# Side-chain changes in a nanobody against a PadR-family regulator

The target was a PadR N-terminal domain-containing transcription regulator from a Candidatus Bathyarchaeota archaeon, and the binder was a 124-residue nanobody. Residues are numbered sequentially along each chain, not by an antibody scheme.

Target sequence: MASVGAAGNSGVSKMKREFIERIVTSFLDVIVMAHFRDKSFSGYDVLTFVQKQHGLLLSPGTVYSRLYSMEREGLIKLVARRGKKRVYRLTDLGRLMVDVATSMDEIKAFIIKIFEQ

Starting nanobody: QVQLQESGGGLEQAGDSLRLSCAASGLTISDYDYGWFRQAPGKEREFVAYISSSGGRIYYTNSVKGRFTISRDNAKNTVYLQMNSLKPEDTAVYYCARIDFFIEDGRFRMRIYWGQGTQVTVSS

Here is the predicted structure of the unmutated complex.
Amino acid sequence: MASVGAAGNSGVSKMKREFIERIVTSFLDVIVMAHFRDKSFSGYDVLTFVQKQHGLLLSPGTVYSRLYSMEREGLIKLVARRGKKRVYRLTDLGRLMVDVATSMDEIKAFIIKIFEQ
Amino acid sequence: QVQLQESGGGLEQAGDSLRLSCAASGLTISDYDYGWFRQAPGKEREFVAYISSSGGRIYYTNSVKGRFTISRDNAKNTVYLQMNSLKPEDTAVYYCARIDFFIEDGRFRMRIYWGQGTQVTVSS
């Protein structure tokens, strides 16, 4: 595919993308735990998943810093290390957190309330 | 700070049953979520069981499913862990915990308030 589109960058389209990125970044720990609930993953897998699912290129530093924090909080644990590549799985506490968070009622109510003003 | 007092621990034989109690002071348990955790010597503290404030959501770690039951008695302001078919691997200090889930700055947060712990020892 060699088509070079002059993709118009509307102010609204850019604002929408930036808003989605802020939401994804803020909820990154739940997003990661929900997708990788029952499987191993690395920071690269998180970057790839977010890019494919949401069309976003998060900085590697943002992702790695958050995974390190989640490990320190006991939500994920290191299960393999190959050089610099750290491979994680959820702990039982991490699974509890994501199961509670995906009840969604509190989050849904919060988001709706913001937009009903 | 919230005070959680566990009781009912002791020395048991494999196959026996034991019920742990967690009494809360300075709060009404019906407003909060609770869990049980355990810590074997030389190991990290691990999740055992969780019950929501309404009682409608209950989760267990896989190794205790079918053997342990978490419950709450709001009239007695007490959370319980019924432990049946005990195994030597269940030997640990058991901690009651109040678990607060909340959203802060758009991010999911969890705060855990630990009890003092009660020893459970299971011999073969």

The starting design sat against a largely helical surface. Its framework residues F37 and F47 and CDR2 residues Y50 and Y59 covered target L93, L96 and V100. From CDR3, F101, F108, M110 and I112 added nonpolar contacts, while R107 lay near target R66.

All structures and binding outcomes here were computed, not measured, and may be mistaken. Each round changed the best design so far, called the reference.

## Round 1: F108M

Next to the reference, the F108M variant was predicted to bind about equally well. Phenylalanine had rested on target V30 and A101. Methionine lay against target D29, V30, M33 and M97, with a backbone hydrogen bond to D29. Either hydrophobic side chain apparently suited this patch, and the reference stayed.

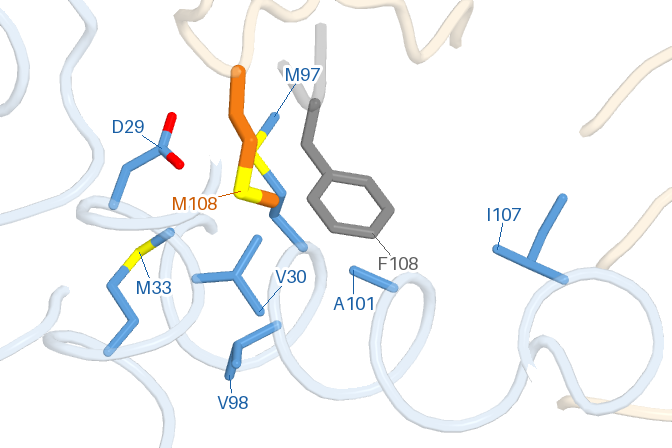
F108M near target D29, V30, M33 and M97, with the old side chain gray, the new one orange and target residues blue. Only one of the repeated predictions is pictured each time, with dashes for its possible hydrogen bonds; the text goes by what most predictions agree on, which may be fewer bonds.

## Round 2: R57H

The binder with R57H was expected to bind about as avidly as the reference. In CDR2, arginine had leaned on target S103, which histidine only grazed. That contact seemed to matter little, and the change was not kept.

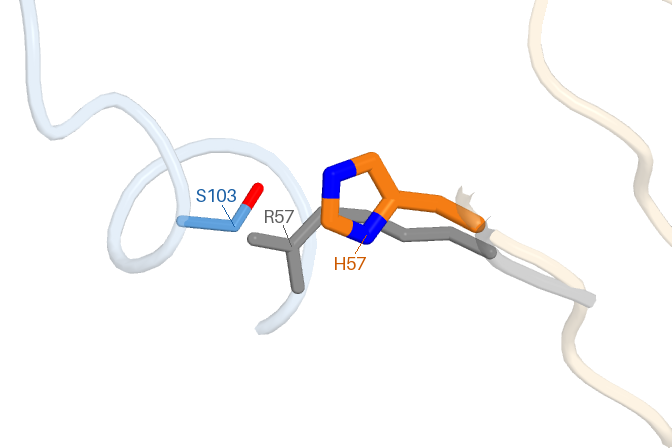
R57H beside target S103.

## Round 3: Y59E + F101Q + I103Y

With Y59E + F101Q + I103Y, predicted binding was looser. Binder positions 59 and 101 lost their hold on target L96, and the pose shifted, with the new tyrosine hydrogen-bonding to target S26. Polar side chains probably covered the greasy surface poorly, though no single change could be blamed.

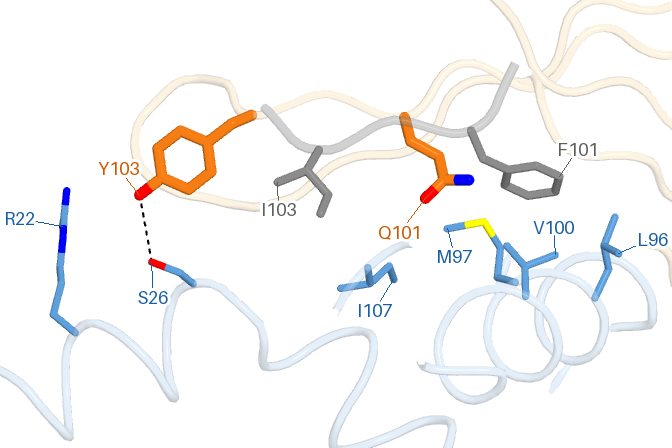
F101Q and I103Y with target S26, L96, M97 and V100.

## Round 4: Y50G

Compared with the reference, Y50G was modelled as binding about equally well. Glycine gave up tyrosine's contacts with target L96 and V100, but the binder shifted and its R57 and Y59 reached target D99. These gains may have offset the loss. Y50 was retained.

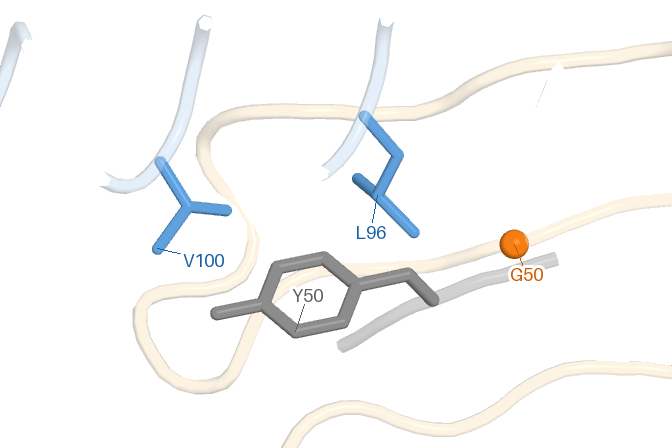
Y50G beside target L96 and V100.

## Round 5: F101S + G106E + F108L

The binder with F101S + G106E + F108L was expected to bind far less avidly. No reliable pose emerged, so the new contacts were unknown. The set removed both CDR3 rings that had covered target V30, L96, M97, V100 and A101, a plausible but unisolated cause.

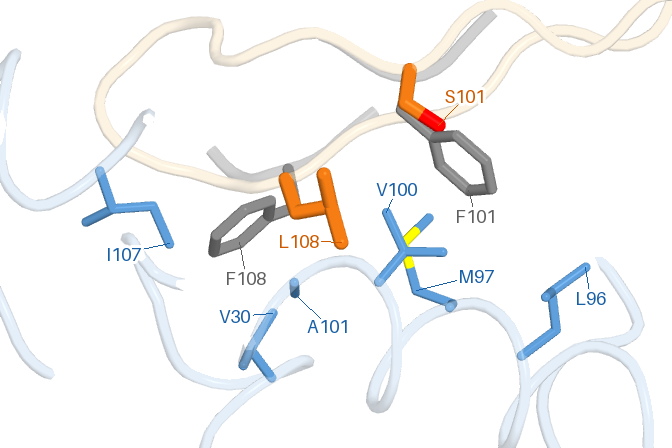
F101S and F108L laid onto the earlier pose, near target V30, L96, M97 and V100.

## Round 6: R57H + F101Y + I103V

For R57H + F101Y + I103V, the prediction was much looser binding. The complex could not be placed with confidence. R57H alone had been neutral and binder I103 had no steady contact, so suspicion fell on F101Y, at target L96, M97 and V100.

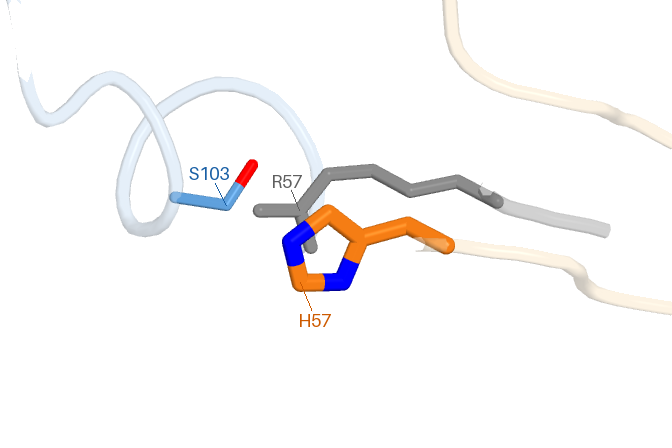
R57H next to target S103.

## Round 7: R107M

Next to the reference, the R107M variant was predicted to bind better. Arginine had put a positive charge near target R66, whereas neutral methionine packed against that residue, probably relieving repulsion. The backbones of binder F108 and M110 also gained hydrogen bonds to target D29 and E73, respectively. This became the reference.

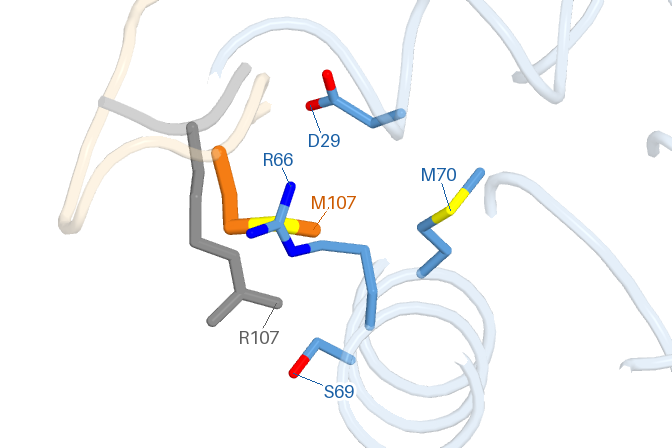
R107M with target D29, R66, S69 and M70, the old binder laid onto the new pose.

## Round 8: F101Y

With F101Y alone, the binder was expected to bind far less avidly than the reference. Again there was no dependable pose. Tyrosine adds only a hydroxyl, which may have been hard to accommodate where phenylalanine met target L96, M97 and V100.

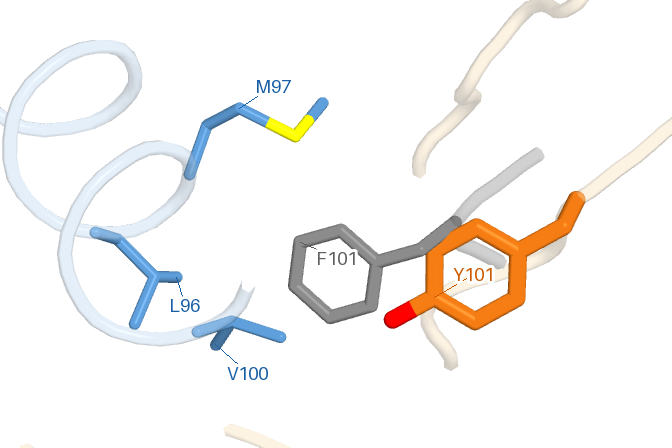
F101Y laid onto the earlier pose, beside target L96, M97 and V100.

## Round 9: I99P

I99P loosened predicted binding. Isoleucine had only brushed target L96, while proline contacted target M97. The pose shifted, CDR3 gained hydrogen bonds to target S26, and binder F101 left target L96. Proline's constrained backbone may have redirected the loop.

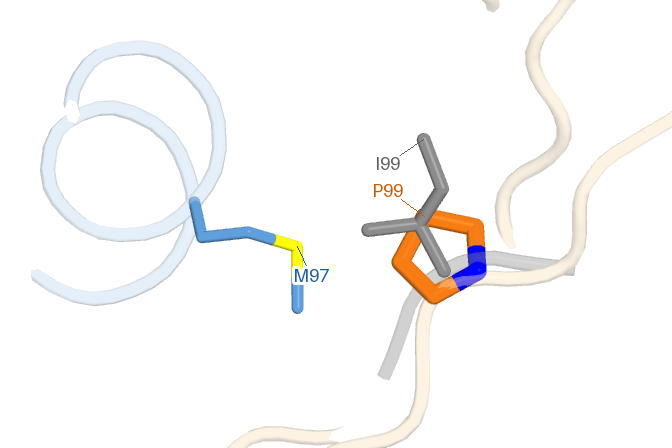
I99P near target M97, the old binder laid onto the new pose.

## Round 10: Y34F + G106H + F108M

Against the reference, Y34F + G106H + F108M was predicted to bind better. Position 34, in CDR1, made no steady contact before or after, and histidine, like glycine, only skimmed the target. M108 traded target A101 for M33, and binder M107 gained target M70. F108M had been neutral in the starting design, so the source of the gain was unclear. All three changes were carried forward.

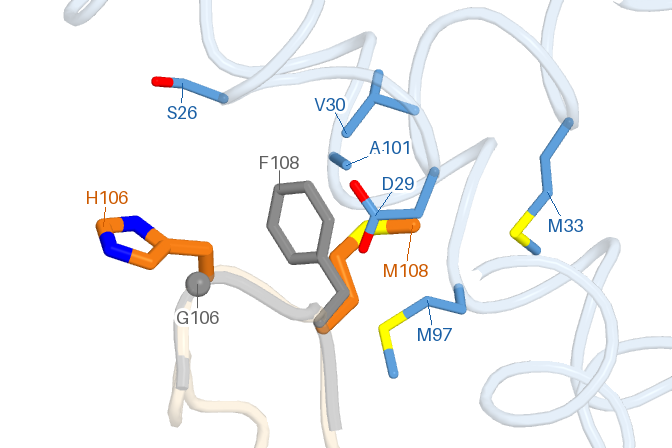
G106H and F108M with target S26, D29, V30, M33 and M97.

## Round 11: M110G

The binder with M110G was expected to bind far less avidly. Methionine had covered target L93 and M97 and made a backbone hydrogen bond to target E73, but glycine hardly reached them. A new salt bridge from binder R111 to E73 apparently could not make up for this.

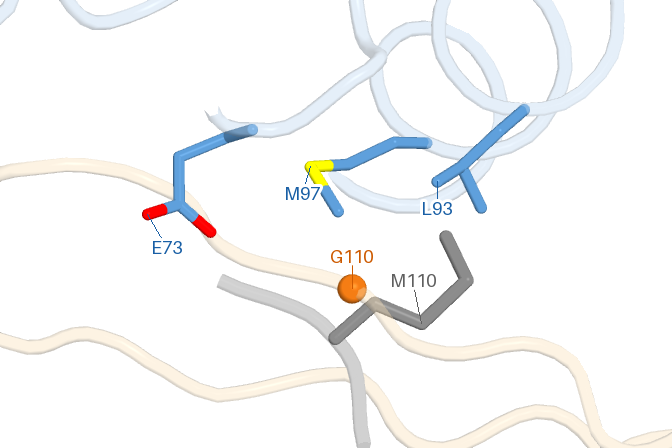
M110G among target E73, L93 and M97.

## Round 12: Y50L + Y59K + M110P

For Y50L + Y59K + M110P, modelled binding was much looser, with no trustworthy pose. Both CDR2 rings on target L96 were gone, as was the methionine on target L93 and M97. Proline also lacks the backbone NH that could bond to target E73. Any of these might have contributed.

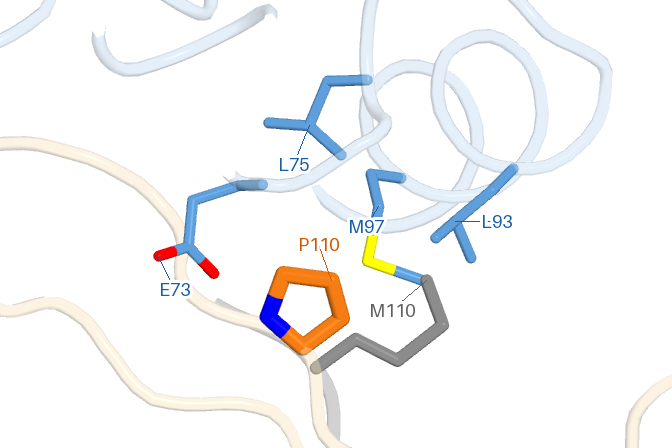
M110P with target E73, L75, L93 and M97.

## Round 13: I112F

Next to the reference, the I112F variant was predicted to bind better. By this stage isoleucine had no steady contact, and the larger ring reached target L93, plausibly burying more nonpolar surface. Binder M107 and M110 also settled against target E73, although some contacts elsewhere were lost. This became the reference.

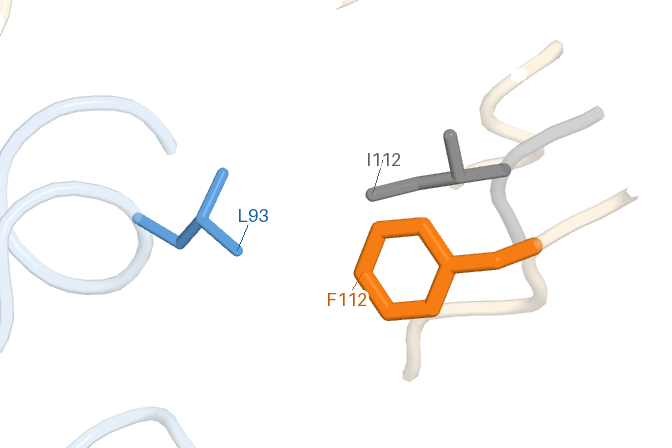
I112F beside target L93.

## Round 14: F101Y

On this background, F101Y was expected to bind less avidly than the reference, by a smaller margin than before. Either ring contacted target M97, but binder R57 lost target V100 and binder M110 lost its packing against target E73. The hydroxyl may have unsettled the surrounding fit.

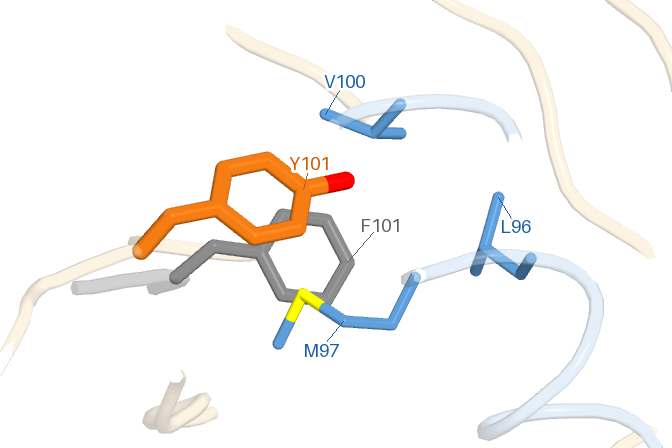
F101Y with target L96, M97 and V100.

## Round 15: R57S + Y59A + F101P

R57S + Y59A + F101P made predicted binding much looser. The smaller residues gave up hydrogen bonds to target S103 and R95 and packing on target L96 and M97. The pose shifted, pulling binder F37 and F47 off target L93 and bringing binder E46 near target D92, a like charge. The separate effects were unresolved.

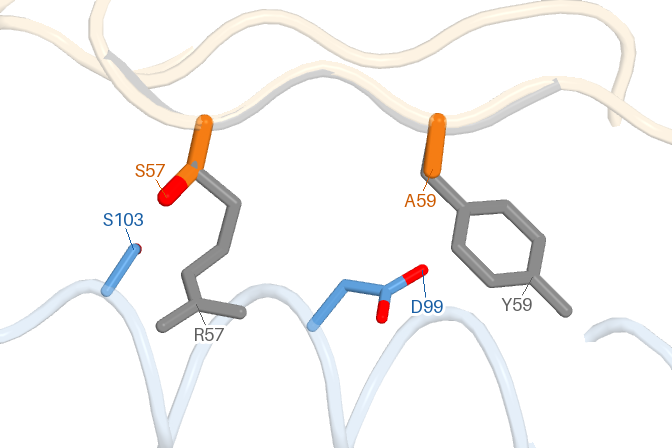
R57S and Y59A near target D99 and S103, the old binder laid onto the new pose.

## Round 16: F112L

Compared with the reference, the F112L variant was predicted to bind worse. Leucine still touched target L93, but binder F47 lost that contact and binder T61 lost its hydrogen bond to target D92. With round 13, this suggested that a ring filled the space better than a branched aliphatic side chain.

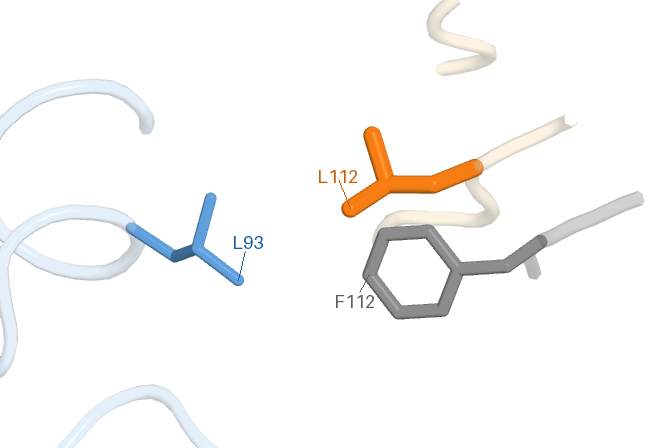
F112L beside target L93.

## Round 17: Y59H

The binder with Y59H was expected to bind about as avidly as the reference. Tyrosine had lain on target D92 and L96 and hydrogen-bonded to target R95. Histidine instead hydrogen-bonded to D92, apparently an even exchange. Y59 stayed.

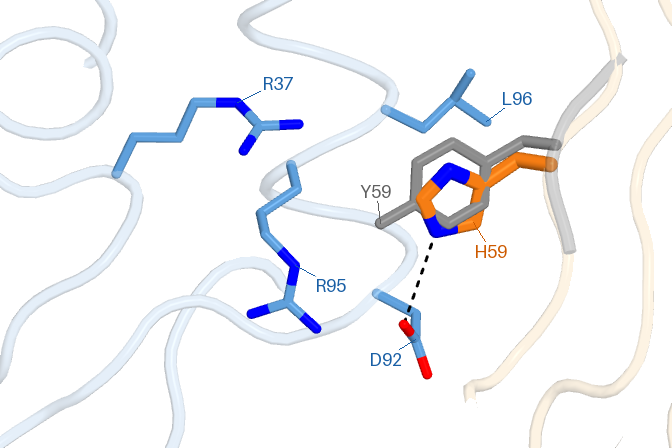
Y59H with target R37, D92, R95 and L96.

## Round 18: R57K + H106W + M108N

With R57K + H106W + M108N, predicted binding was much looser. Lysine kept a hydrogen bond to target S103 and tryptophan met target R66, but asparagine abandoned the patch around target V30, M33 and M97. The pose shifted, and binder M107 lost target D29, R66 and S69. Polarity at 108 was a plausible cause, though never tested alone.

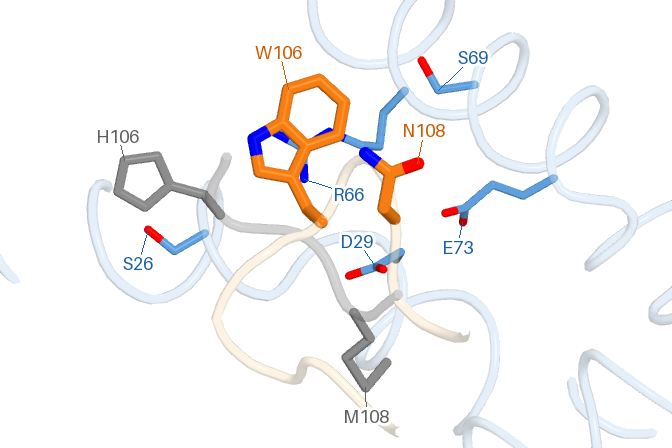
H106W and M108N near target D29, R66, S69 and E73, the old binder laid onto the new pose.

## The final design and what the target favors

The best design came from round 13 and carried Y34F + G106H + R107M + F108M + I112F. It was predicted to bind far better than the start, with a confidently modelled interface.

Final nanobody: QVQLQESGGGLEQAGDSLRLSCAASGLTISDYDFGWFRQAPGKEREFVAYISSSGGRIYYTNSVKGRFTISRDNAKNTVYLQMNSLKPEDTAVYYCARIDFFIEDHMMRMRFYWGQGTQVTVSS

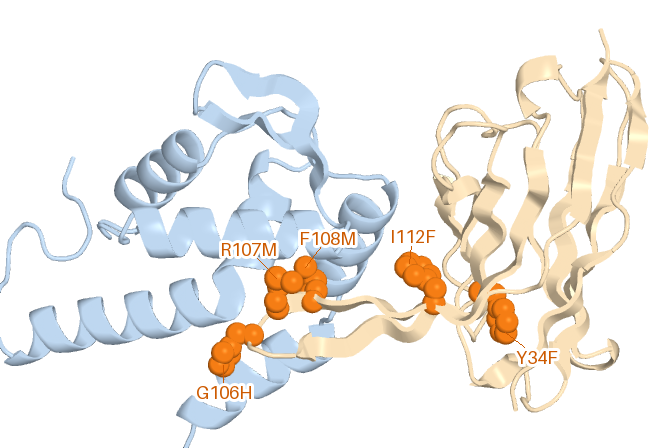
The final complex, with the target pale blue, the binder pale orange and side chains differing from the start as orange spheres.

The predictions favor nonpolar coverage of target L93, L96 and M97, led by CDR3. On the binder, that means phenylalanine at 101 and 112, methionine at 110, and methionine or phenylalanine at 108, facing target V30. Beside target R66, they favor uncharged methionine over arginine at binder 107. Framework F37 and F47 complete the cover over target L93, while polar contacts secure the rim: the backbones of binder 108 and 110 bond to target D29 and E73, and binder R109 forms a salt bridge with E73.

CDR2 appears more forgiving, since histidine at 57 or 59 and glycine at 50 were each tolerated singly. The predictions argue against tyrosine at binder 101, proline at 99, glycine at 110 and a smaller aliphatic residue at 112, and against combinations that strip several hydrophobic contacts at once.